Mutations in a minibinder directed at an ACT domain-containing protein

The target was an ACT domain-containing protein with the sequence: MAIVMLTAVTRVERKAATSFVFDTVNRLGGWIDDVHMYSNLMNTIRMTLPAGAFGALVEALEEGGISVSTLEGLGEVRDPQTERMATLQLTFIHDEPDLKREVPQVPG

The starting 87-residue minibinder had the sequence: NNDENALRWEVEADGDNITFTALVGSKSKEMTDIFYDGAFAFQDAVRSGKFSEKTIRKALAVLKKLGHSKSVSEAEALLAELKALLQ

Modelled complex:
């Protein structure tokens, strides 16, 4: 069975965006199988969802500021409760340099 | 207490590329959020370049323990330990 492939981009901060994806997947009856965090540039999130939930997933992501560019491999949904594996490639658009952090001088 | 709320995440790190894999999915949003806060804090610490290799290894060990937390109280304690190491 083909893996469903989604790509998306967002200007939402990566921790908030990633947590929102996790919350949405859980709310729709799915769970997260794997996460690959590639620096601060992209997360590849593997999940399992009911086949009937991908429309609602995309809609929720869009409302949450995550612009879904592609959805491939879903095909015909014969049984909306069939669990499908999916991969979301979530790319973060940055306007700020954040590849470097200084050692804080902590006054207390 | 030993199934739906427990975390079973394996964690690997290669520089600032962090992988975590759920051996068993967790439906506890609270537990999952605590773990992810730790994972992002760890990644930020690695990316900052300001911590010794020893400190990063110790932090990773704590994050791995956090990934197998059995309760919110345990997860919160491990998250606090992790953040204290990375202060």

All structures and effects on binding were predicted computationally rather than measured.

1. The mutation G25->W replaced a binder loop glycine that only grazed target W31. Predicted affinity was essentially unchanged, and the starting design remained the current lead. The two tryptophans packed together, but binder A22 lost its packing on target D33, so gains and losses may have cancelled.

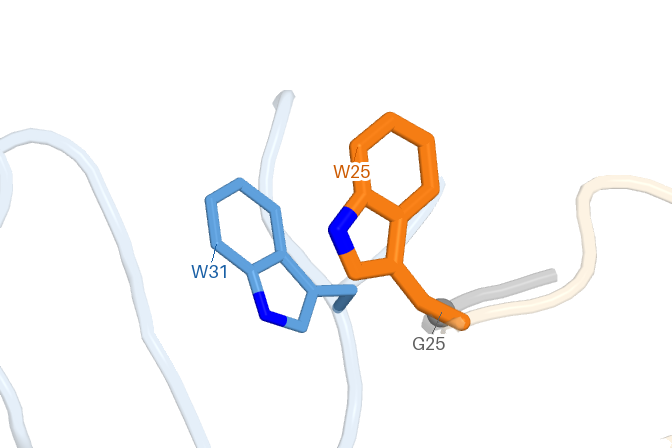
G25->W beside target W31, with the old side chain in gray, the new one in orange and target residues in blue. Here and below, any dashes link polar atoms that lie close in one sampled model; the discussion ignores those that don't recur across predictions.

2. In binder helix 1, R47->T removed an arginine that hydrogen-bonded to target S39 and the D98 backbone, rested on N40 and lay near the like-charged R14. The change was predicted to be neutral. Threonine hardly reached the target, but relief of charge repulsion and new contacts elsewhere may have compensated.

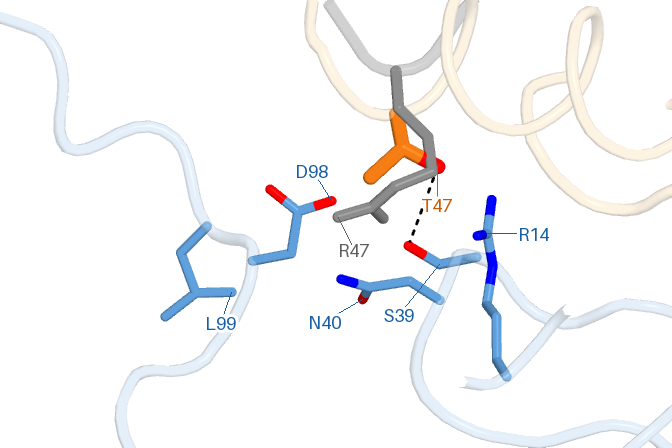
R47->T with target R14, S39, N40 and D98.

3. Binder D16, in the loop before strand 2, packed against and hydrogen-bonded to target S39. The candidate carrying D16->G scored far below the current lead. No reliable complex was modelled; losing the side chain may have both removed that contact and loosened the loop.

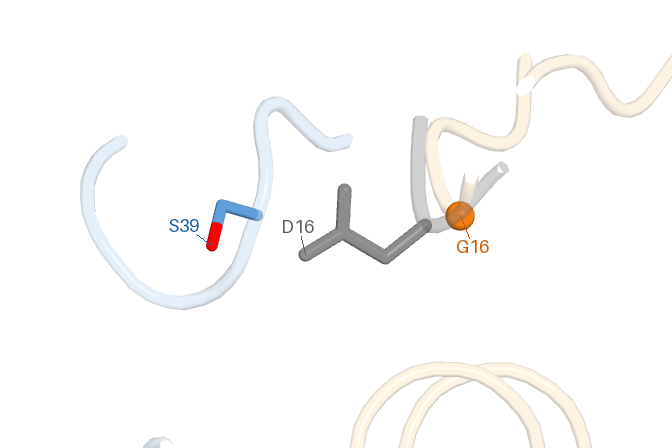
D16->G, superimposed on the earlier design's pose, with target S39.

4. D16->Y exchanged the same aspartate, the partner of target S39, for a large aromatic residue. Predicted affinity fell. The binder's placement was again uncertain, although the two substitutions together suggested that a short polar side chain suited this loop.

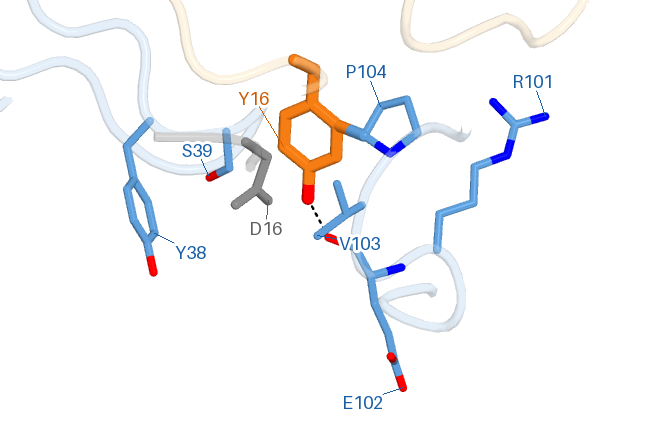
D16->Y with target Y38, S39 and R101 to P104.

5. D44->P altered a binder helix 1 residue that formed a salt bridge with target R14. The mutation was predicted to be deleterious. No dependable binding geometry emerged, but proline cannot pair with a charge and may also have distorted the helix.

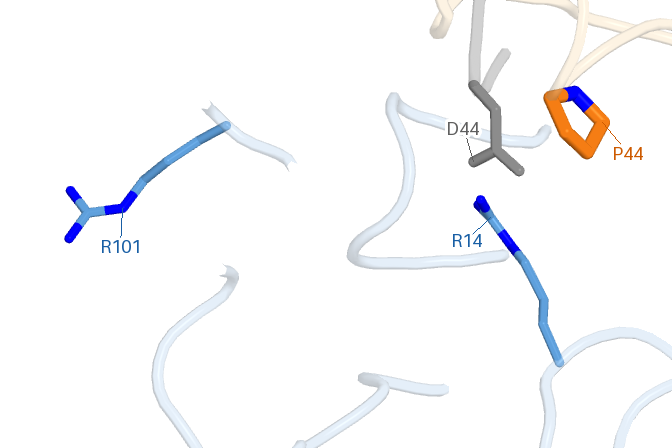
D44->P with target R14 and R101.

6. Near the start of binder helix 1, K29->N replaced a lysine that lay against target D23 in a salt bridge. This candidate scored about level with the current lead. Asparagine made no persistent target contact, while binder S28 gained packing and a hydrogen bond with target N26, possibly offsetting the loss.

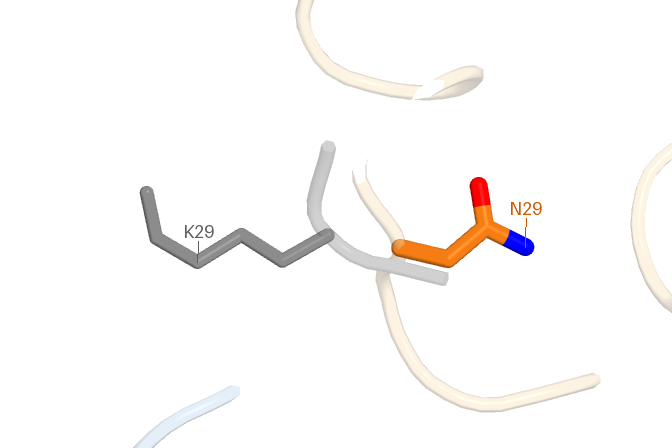
K29->N, with the old binder superimposed on the new pose.

7. A39->W enlarged a binder helix 1 alanine that lightly brushed target M37. Predicted affinity fell sharply. The complex could not be modelled with confidence; one plausible cause was a lack of room for an indole ring beside the methionine.

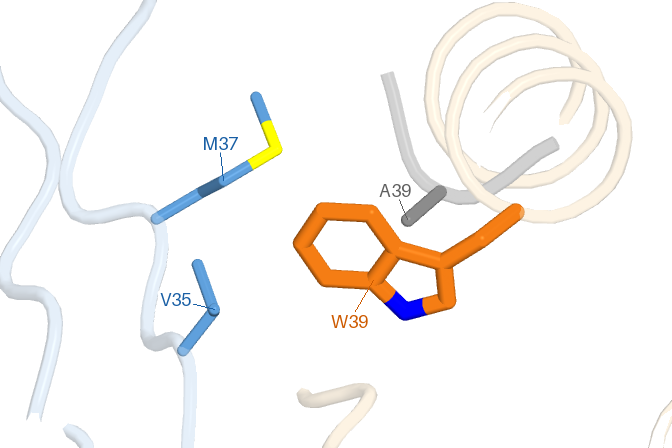
A39->W with target V35 and M37.

8. Binder Q43, one helical turn further on, packed against target M37 and hydrogen-bonded to R14 and the S39 backbone. Q43->R was predicted to be strongly deleterious. Its contacts could not be assigned reliably, but a longer, positive side chain may have crowded the site and repelled target R14.

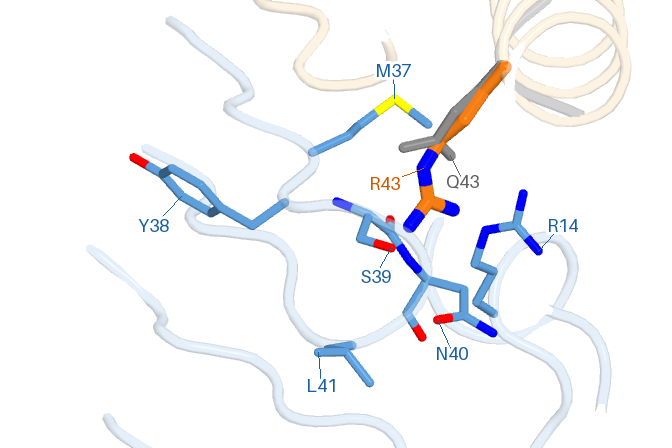
Q43->R, superimposed on the earlier design's pose, with target R14 and M37 to L41.

9. Q43->I put a branched hydrocarbon in place of the same glutamine, which linked target R14, M37 and S39. The candidate scored far below the current lead and had no well-defined placement. Both results suggested a need for the neutral amide, which can donate and accept hydrogen bonds.

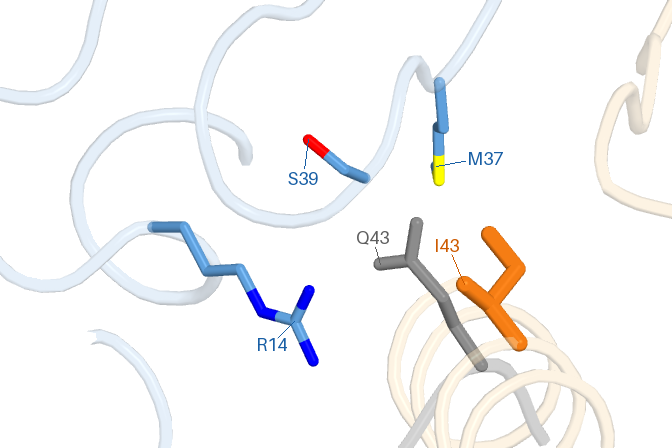
Q43->I with target R14, M37 and S39.

10. In binder strand 2, A22->N changed an alanine that touched target D33 and paired with it backbone to backbone. Predicted affinity rose, and this candidate became the current lead. Asparagine kept the pairing and added a hydrogen bond to the target I32 backbone, which probably outweighed the loss of one between binder T21 and target D34.

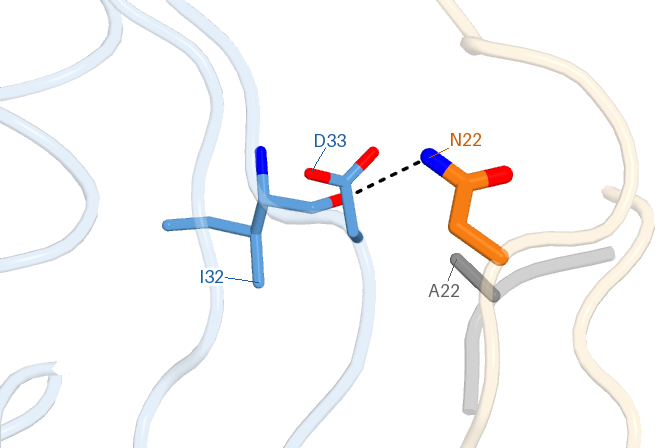
A22->N with target I32 and D33.

11. In the new lead, binder D44 formed salt bridges with both target R14 and K15. With D44->Y, predicted affinity fell steeply. No trustworthy arrangement was obtained, but tyrosine, like proline, removed the negative charge that presumably suited this basic patch.

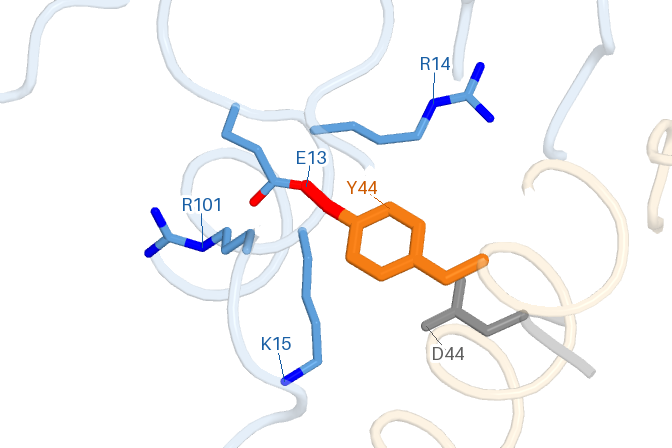
D44->Y with target E13, R14, K15 and R101.

12. F20->L reduced the size of a binder strand 2 residue that paired with the target V35 backbone and packed against V35 and M37. The mutation was predicted to be beneficial and joined A22->N in the current lead. Leucine made the same contacts, which therefore did not explain the gain; it may simply have fitted more comfortably.

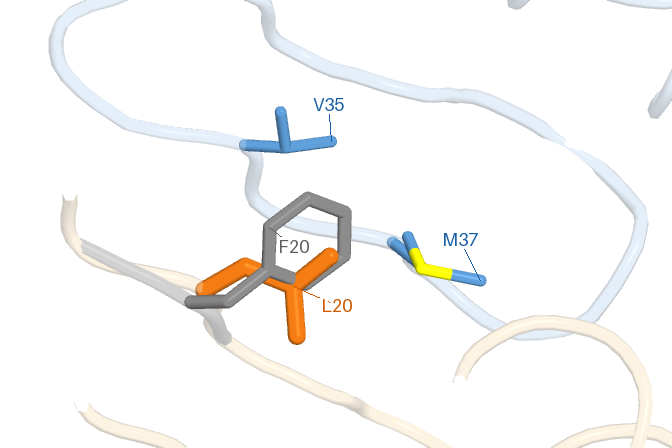
F20->L with target V35 and M37.

13. L20->R introduced a charge where that leucine lay against target V35 and M37. The candidate scored below the current lead. Backbone pairing survived, but the packing disappeared, as did hydrogen bonds from binder T19 to target H36 and from binder N22 to target I32. This nonpolar surface apparently preferred a hydrophobic partner.

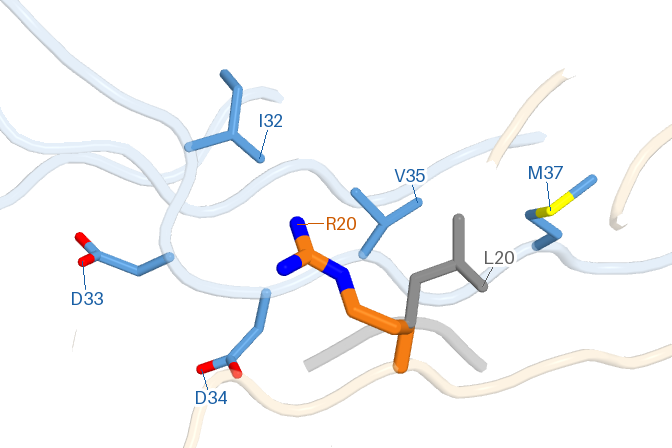
L20->R with target I32 to V35 and M37.

14. F40->Y added a hydroxyl to a binder helix 1 ring lodged among target R14, K15, T18 and M37. Predicted affinity rose markedly, and the mutation was carried forward. Tyrosine retained the packing and hydrogen-bonded to target T18 and N43, probably satisfying polar groups that phenylalanine could not. Elsewhere, binder W9 and K27 gained contacts, while binder D16 let go of target S39.

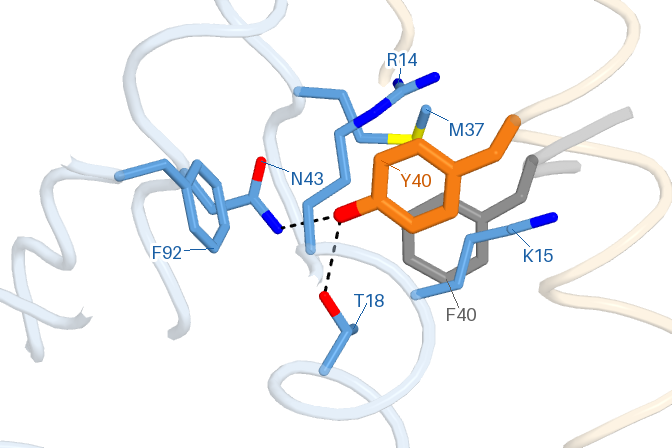
F40->Y with target R14, K15, T18, M37, N43 and F92.

15. Binder I18, in strand 2, packed against target M37 and shared backbone hydrogen bonding with it. I18->P was predicted to be strongly deleterious. Both kinds of contact persisted, so they offered little explanation, although proline lacks a backbone NH and may have strained the strand.

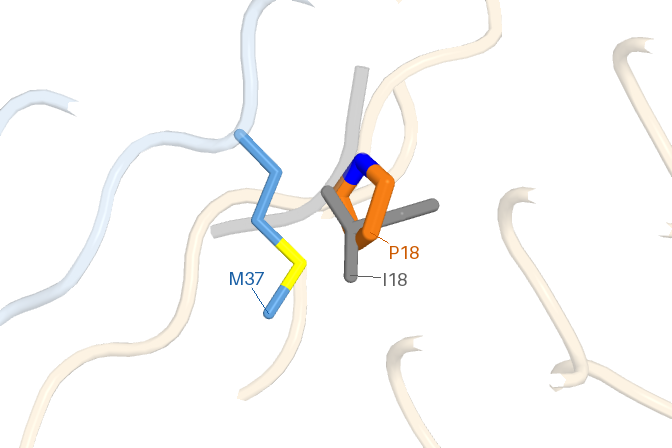
I18->P with target M37.

16. T32->Y placed an aromatic ring where a binder helix 1 threonine rested on target F22. This candidate scored far below the current lead. Tyrosine kept that contact and hydrogen-bonded to target D23, but binder Y36, A39 and Y40 lost their packing on target S19, M37 and T18, respectively. The extra bulk may have shifted the helix.

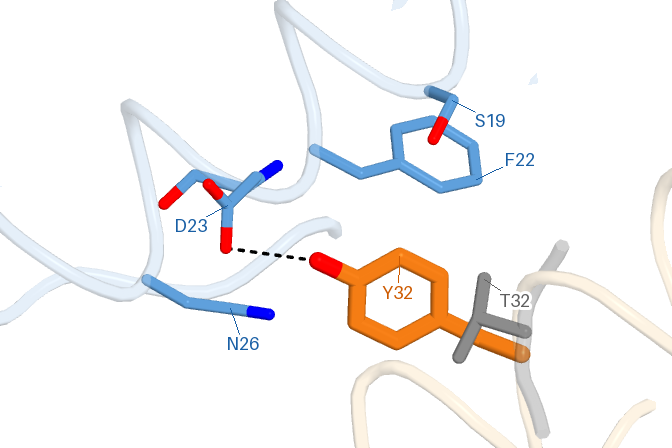
T32->Y with target S19, F22, D23 and N26.

17. N22->T replaced the binder asparagine that hydrogen-bonded to the target I32 backbone and both paired with and packed against target D33. Predicted affinity fell substantially. Only the backbone pairing remained, and binder K27 lost its contacts with target N26 and G30. Like alanine, threonine was probably too short to bond to target I32, and its branching may have added a steric cost.

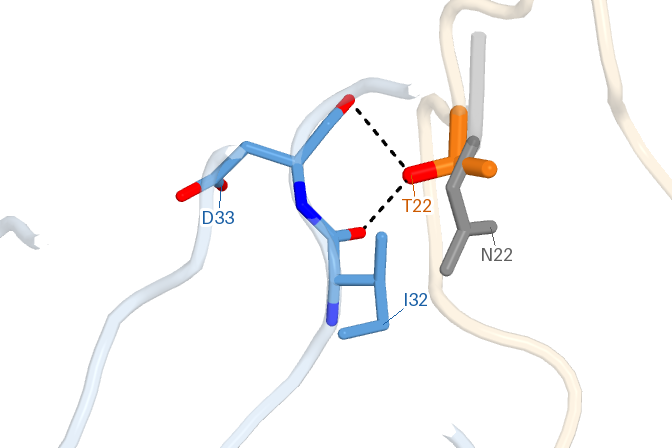
N22->T with target I32 and D33.

The best design overall was candidate 14, which combined F20->L, A22->N and F40->Y. It had a confidently predicted interface and scored far above the starting design. Its sequence was: NNDENALRWEVEADGDNITLTNLVGSKSKEMTDIFYDGAYAFQDAVRSGKFSEKTIRKALAVLKKLGHSKSVSEAEALLAELKALLQ

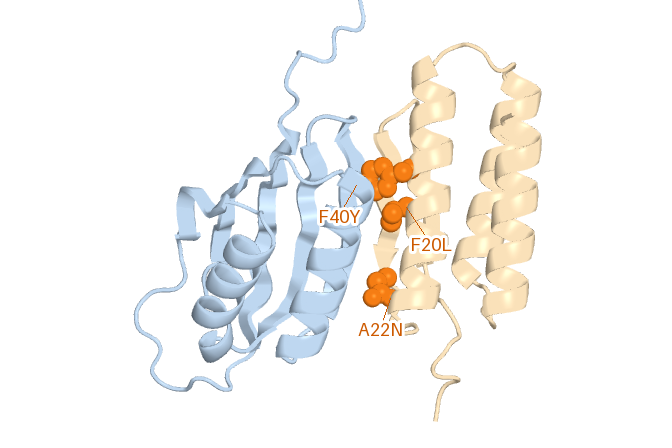
The final complex, with the target in pale blue, the binder in pale orange and side chains that differ from the start as orange spheres.

Taken together, the predictions favored a binder that paired one strand with the target strand from D33 to M37 and laid a helix against the adjoining target helix. Binder positions 18, 20 and 22 carried the pairing. The preferred side chains were isoleucine at 18, a medium-sized hydrophobe such as leucine at 20, and at 22 an asparagine able to reach the target backbone. On the binder helix, the predictions favored tyrosine at 40 for combined packing and hydrogen bonding, glutamine at 43, an acid at 44 facing target R14, and small residues at 32 and 39.

Binder positions 25, 29 and 47 each tolerated the one substitution tried, whereas aspartate was preferred at 16, even though its contact with target S39 was absent from the final design. The predictions argued against proline in the pairing strand or contact helix, bulky rings at 32 or 39, arginine at 20 or 43, and removal of the amides at 22 and 43 or the negative charge at 44.